# Nanobody substitutions against an Emiliania huxleyi RAP domain-containing protein

The target was a RAP domain-containing protein from Emiliania huxleyi.

Target sequence: MVATIAQPSGLQRSVADALAAVRSGFEEEHLEPRTGYSLDLALPSSRIAVEVDGPSHFLLPGGLGVRRPNGPTLLKRCLLAAAGWRVISVPFYEWDGFATAKERQTYLQGLLG

Starting nanobody, numbered sequentially along the chain: QVQLVETGGGLVQAGGSLRLSCVASGGSFSIIIMGWFRQAPGKERDFVAGIKWSTGKTYYQDSVKGRFTISRDNAKNTVYLQMNSLKPEDTAVYYCKARLRSLLDRDERYDVWGRGTLVTVSS

Backbone model:
């Protein structure tokens, strides 16, 4: 029996795959020219940035503080917003709670509006 | 723990040139993007130039286009900034920044900053 064909490439890959099923045109690791930050998943034509926030982006990974972004994460969001981007956060603790591709796609469609 | 080490700063006359280098080392990672920021006294840290590691695509702040060139050496995990036609306004501490993918933490992405190297352009 073949158990697993491939290990997931990580949190960002699973979000990118689901996002591609919802909306075309997103670029991975887009360097934003005004701020110099890398955007995890960007749709520059609509100025939408989908930021995939793993455990290291929060003050207390895996604990009581998992919902509080750390200082560098908050700064990045503020600077991108000031540069005119609509910044959408996909935190690992929300993403990991979905059981099906349809749930993930519905979640992303709702965030995109 | 990954470290970024900048070299190549110094004092140069206006119109002169300098080449900065930044080496990423320590730990298990792959590079997504490397680039340069600068901070002049009393100013905020500003983006200067960046290079996307997978494609080699380069990005520049308008004030340095045509004067500065960013490049990379993939084998050495090194990014360079060739700075030509330097002006006194280019005086700043230049910081290397890297966007990395951890090979040990299932591709989690993170940013690392160098300590900076001082560039002084005299008139």
């Amino acid at each position: 029996m073949v158990a697993t064909i491939a290990q997931p490439s990580g949190l960002q890959r699973s979000v990118a795959d689901a996002l591609a099923a919802v909306r075309s045109g997103f670029e991975e690791e887009h360097l934003e020219p005004r701020t110099g930050y890398s955007l995890d998943l960007a749709l520059p034509s609509s100025r939408i940035a989908v930021e995939v926030d793993g455990p290291s982006h929060f003050l207390l990974p895996g604990g009581l503080g998992v919902r509080r972004p750390n200082g560098p994460t908050l700064l990045k969001r503020c600077l991108l917003a000031a540069a005119g981007w609509r910044v959408i956060s996909v935190p690992f603790y929300e993403w990991d709670g979905f059981a099906t591709a349809k749930e993930r796609q519905t979640y992303l469609q709702g965030l995109l509006g | 723990q990954v470290q970024l080490v900048e070299t190549g700063g110094g004092l140069v006359q206006a119109g002169g040139s300098l080449r900065l280098s930044c080496v990423a080392s320590g730990g298990s990672f792959s590079i997504i993007i490397m680039g340069w920021f600068r901070q002049a006294p009393g100013k905020e840290r500003d983006f200067v130039a960046g290079i996307k590691w997978s494609t080699g695509k380069t990005y520049y702040q308008d004030s340095v286009k045509g004067r500065f060139t960013i490049s990379r050496d993939n084998a050495k995990n090194t990014v360079y900034l060739q700075m030509n036609s330097l002006k006194p306004e280019d005086t700043a501490v230049y910081y290397c920044k890297a966007r990395l993918r951890s090979l040990l933490d299932r591709d989690e992405r993170y940013d690392v900053w160098g300590r900076g190297t001082l560039v002084t352009v005299s008139s």

All structures and effects described here are computed predictions, unverified by experiment.

## The CDR3 loop

Trial 1 made the substitution R99L in the starting nanobody, the initial reference, and predicted affinity decreased. Binder R99 had formed salt bridges with target E29 and D40 and rested against S38, despite the like charge of target K76 nearby. Leucine left no reliable binding pose, suggesting that this acidic patch needs a positive partner.

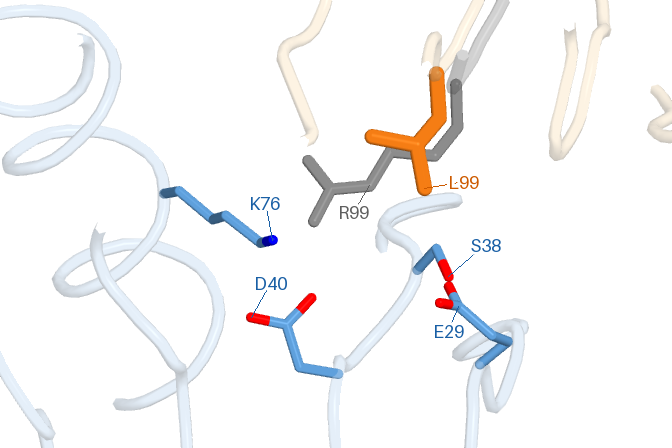
R99L with target E29, S38, D40 and K76, showing the old side chain in gray, the new one in orange and target residues in blue. Dashes in these pictures mark polar contacts in a single prediction; the discussion ignores those that don't recur across predictions.

In trial 2, R106L was predicted to impair binding. Binder R106 had only grazed target S9 and G10, yet the leucine variant could not be placed confidently. Such light contacts did not explain the result.

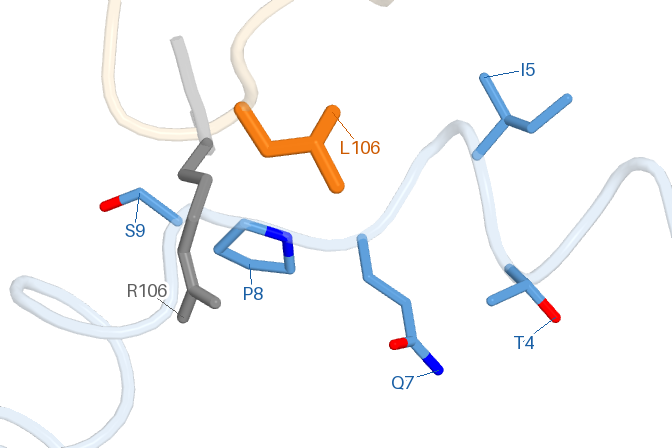
R106L near target Q7, P8 and S9.

R109D, in trial 3, gave a poorer predicted binder. Binder R109 had lain against target Q12 and formed a salt bridge with E29. Aspartate probably replaced that attraction with repulsion, and the pose became uncertain.

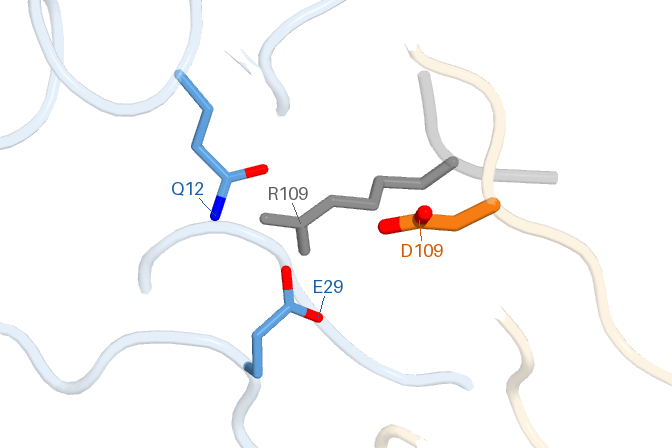
R109D with target Q12 and E29.

The trial 4 substitution, K97W, was expected to reduce affinity. Binder K97 had packed against target Y37, as lysine's long hydrocarbon stem can do with an aromatic ring. Tryptophan yielded no dependable pose, perhaps because its fused rings were too bulky for the space.

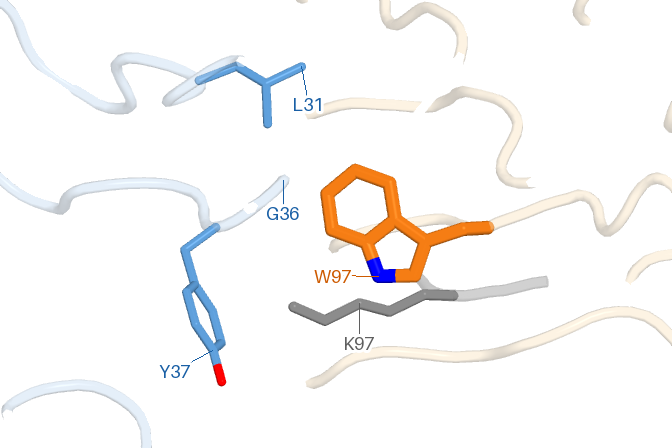
K97W with target L31, G36 and Y37.

Trial 5 tested E108Y, which was predicted to be deleterious. Binder E108 had hydrogen-bonded to both the backbone and side chain of target S56. A carboxylate suits such a cluster of donors, and a large ring with a single hydroxyl probably could not stand in for it. The variant had no well-defined pose.

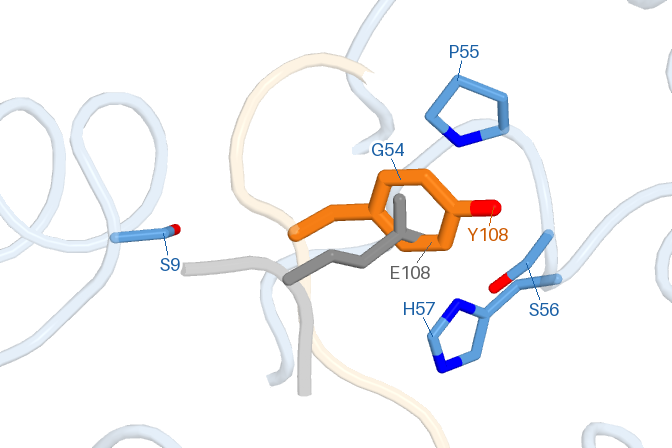
E108Y with target G54, P55, S56 and H57.

With K97S in trial 6, predicted affinity decreased. Serine was probably too short to reproduce the lysine's packing against target Y37, and the complex could not be modelled with confidence. The starting nanobody remained the reference.

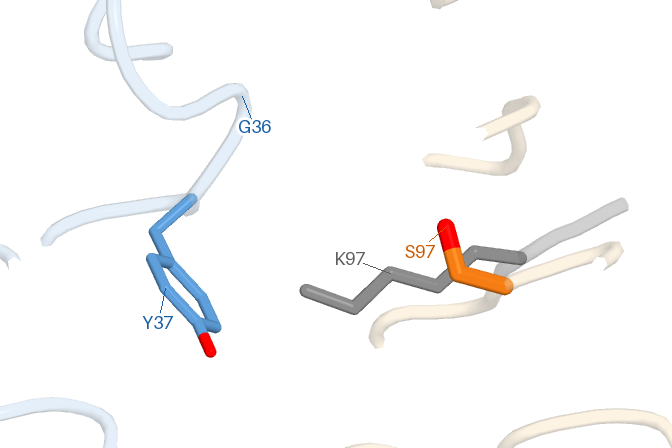
K97S with target G36 and Y37.

## The CDR1 loop

Trial 7 introduced I33S, which was predicted to improve binding. Binder I33 had packed against target L31 and S38, whereas the small, polar serine only brushed them. Elsewhere, binder E108 gained a hydrogen bond to target H57. Removing bulk may have let the nanobody settle in a way that suited CDR3. This variant became the reference.

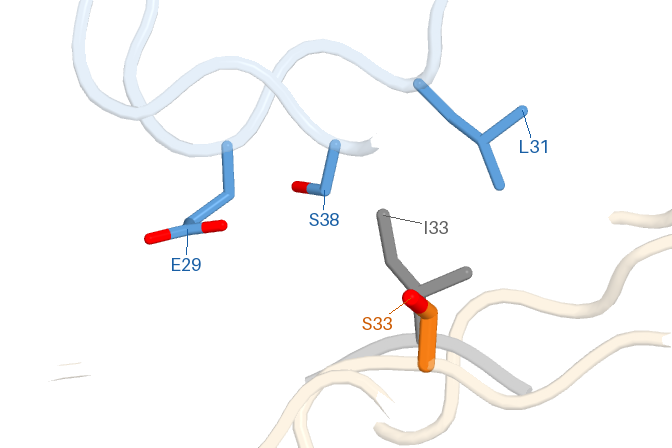
I33S with target E29, L31 and S38.

G27D, added in trial 8, was expected to enhance affinity. Neither glycine nor aspartate made a persistent contact with the target, so the interface offered no direct explanation, though an effect on CDR1 shape or overall charge was possible. The new reference carried both I33S and G27D.

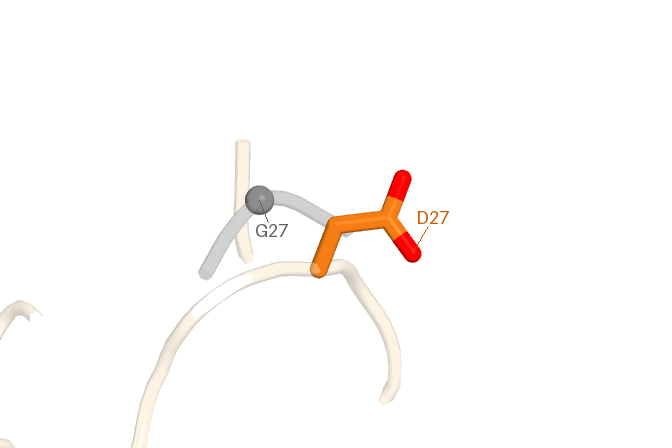
G27D, with no target residue close enough to be drawn.

## CDR3 and target L11, E29, Y37 and D40

Trial 9 combined R99L and R106L, and predicted affinity decreased sharply. In this reference, binder R99 still bridged target E29 and D40. Binder R106 now packed against target L11, shared a backbone hydrogen bond with it and formed a salt bridge with target D96. The paired leucines removed both charges and left no credible pose, in line with their separate effects in the starting nanobody.

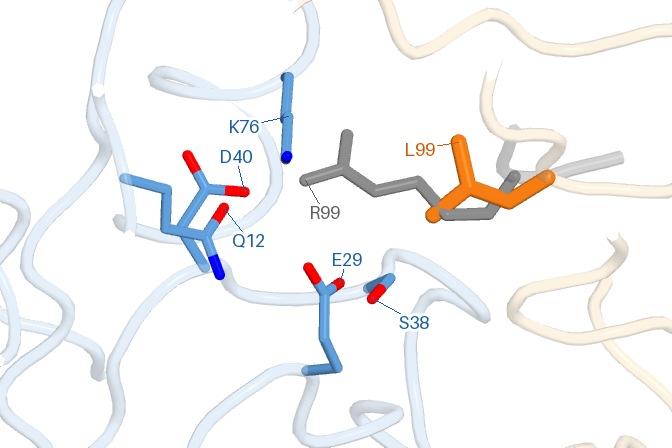
R99L with target Q12, E29, S38, D40 and K76.

In trial 10, D111M produced a much poorer predicted binder. Binder D111 had made only glancing contact with target Y37, and methionine made no lasting contact. Binder K97 lost its packing on Y37, while binder K52 exchanged its hydrogen bond to the target E29 backbone for interactions with E27 and E28. Binder R109 gained a hydrogen bond to target Q12. The aspartate may have helped position its neighbours, a role that the new contacts apparently could not offset.

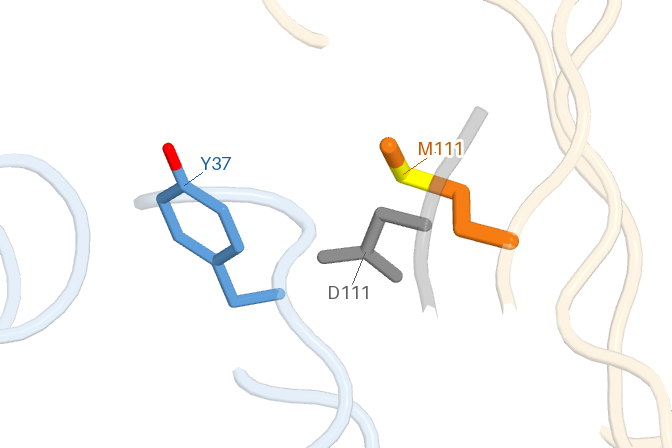
D111M with target Y37.

Trial 11 paired R99K with R106N, and predicted affinity increased. Binder K99 preserved the salt bridges to target E29 and D40 and added a hydrogen bond to the S38 backbone. Binder N106 gave up the salt bridge with target D96 and packed on G10 instead of L11, but kept the backbone hydrogen bond to L11. Binder D107 also gained a hydrogen bond to the target R13 backbone. Neither substitution was tested alone, so the credit could not be divided. Both were carried into the reference.

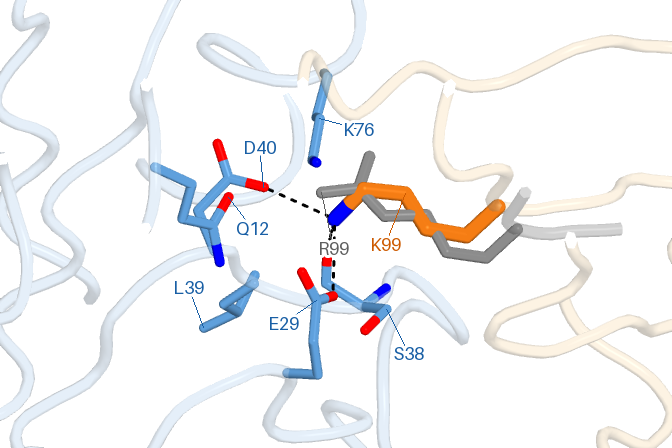
R99K with target E29, S38, L39, D40 and K76.

## CDR1 and CDR3 near target E29, Y37 and S56

I32T, in trial 12, was predicted to be neutral. Threonine, branched like isoleucine, maintained the packing against target E29, suggesting that shape mattered more here than hydrophobicity. Binder K52 gained a salt bridge with target E27 and binder E108 packed against target H57, without a net predicted benefit. The reference kept I32.

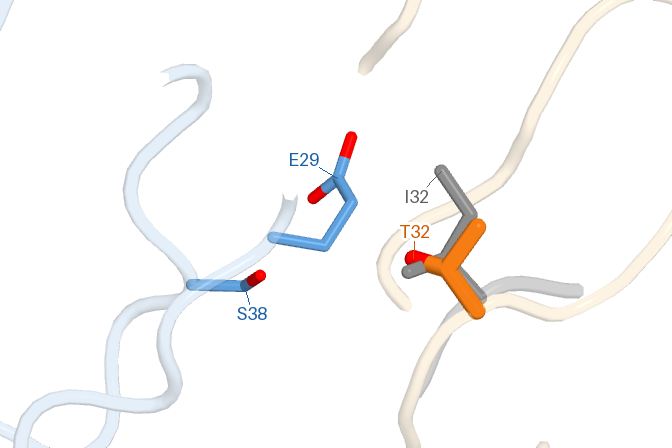
I32T with target E29 and S38.

Trial 13 made K97F, which left predicted affinity essentially unchanged. Phenylalanine packed against target Y37 as lysine had, so a positive charge appeared dispensable. Alongside the tryptophan and serine results, obtained in the starting nanobody, this pointed to a preference for intermediate size. The reference retained K97.

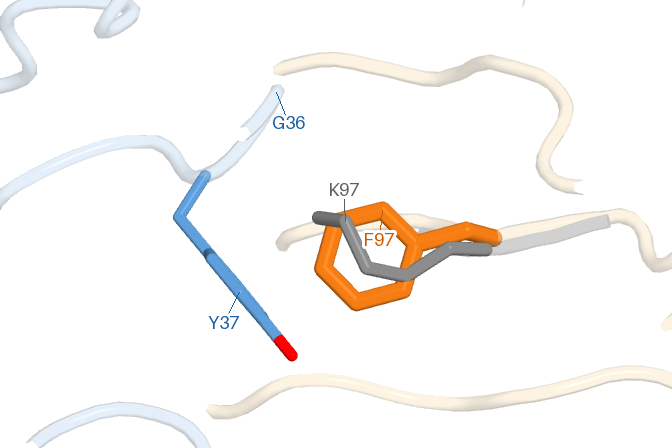
K97F with target G36 and Y37.

I32F was tested in trial 14 and was predicted to impair binding severely. Isoleucine and threonine had both fitted against target E29, but phenylalanine gave no trustworthy pose. Its ring may have crowded a residue on which binder K52, K99 and R109 also relied.

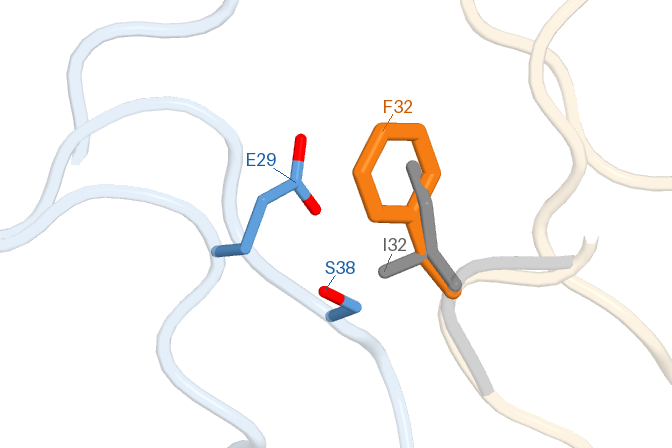
I32F with target E29 and S38.

Trial 15 combined N106D and R109G, which together were expected to reduce affinity greatly. Binder D106 lost the backbone hydrogen bond to target L11 and only skimmed S9, L11 and P55. Binder G109 lost the arginine's contact with target Q12, its salt bridge to E29 and its backbone hydrogen bond to H57. Binder D107 also let go of target R13. A new salt bridge from binder R101 to target E29 apparently could not compensate, although the blame could not be assigned to either substitution alone.

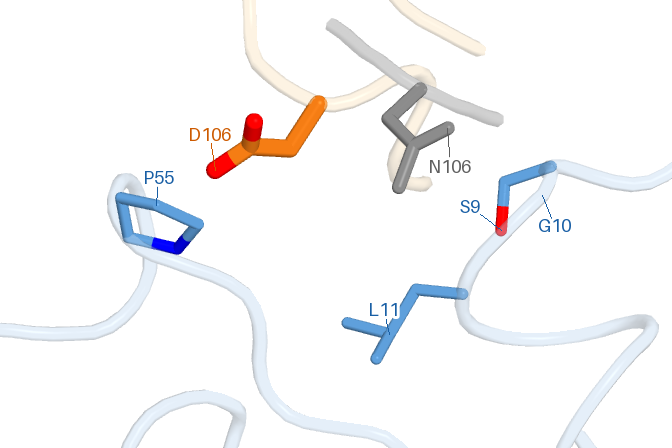
N106D with target S9, G10, L11 and P55.

In trial 16, S33G with E108M was predicted to be strongly deleterious. Binder S33 had lain only lightly against target L31 and S38, whereas binder E108 had packed on target G54 and S56 and hydrogen-bonded to S56 and H57. The variant had no convincing pose. Losing the carboxylate was a plausible cause, given E108Y, but glycine might also have loosened CDR1.

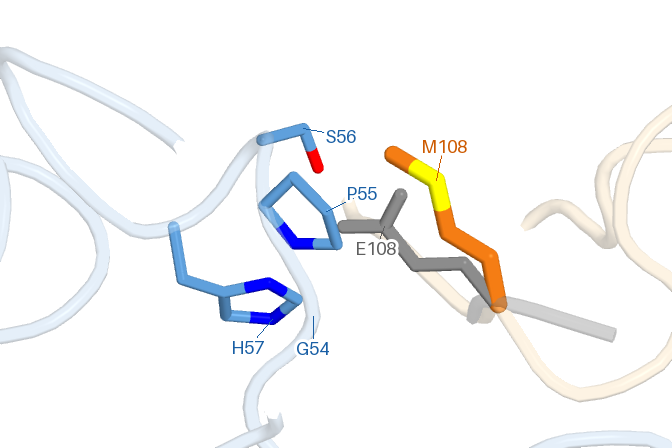
E108M with target G54, P55, S56 and H57, with the variant laid onto the earlier design's pose.

## The interface as a whole

The best design was the reference from trial 11, carrying G27D, I33S, R99K and R106N. It was a far better predicted binder than the starting nanobody, and its interface was modelled with confidence.

Final sequence: QVQLVETGGGLVQAGGSLRLSCVASGDSFSIISMGWFRQAPGKERDFVAGIKWSTGKTYYQDSVKGRFTISRDNAKNTVYLQMNSLKPEDTAVYYCKAKLRSLLDNDERYDVWGRGTLVTVSS

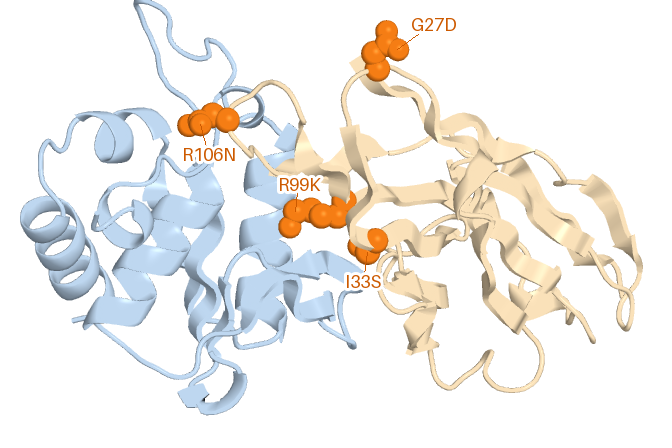
The whole final complex, with the target in pale blue, the binder in pale orange and side chains differing from the start as orange spheres.

The predictions favored complementary charges in CDR3: a positive side chain at binder position 99 for target E29 and D40, arginine at 109 for E29, and glutamate at 108 for target S56 and H57. Aspartate was preferred to methionine at binder position 111, where it formed a salt bridge with target K76 in the final design. Binder N106 and D107 held the target backbone at L11 and R13.

Packing positions favored moderate or small side chains: lysine or phenylalanine at binder position 97 against target Y37, isoleucine or threonine at 32, and serine over isoleucine at 33. Aspartate at 27 was favored without a direct contact. Binder F37, F47, K52, Y59 and W113 met the target stretch from E29 to Y37, but were never varied.

The predictions argued against hydrophobic replacements at binder positions 99, 106, 108 and 111, a reversed charge at 109, an aromatic ring at 32, and either a very small or a very large side chain at 97.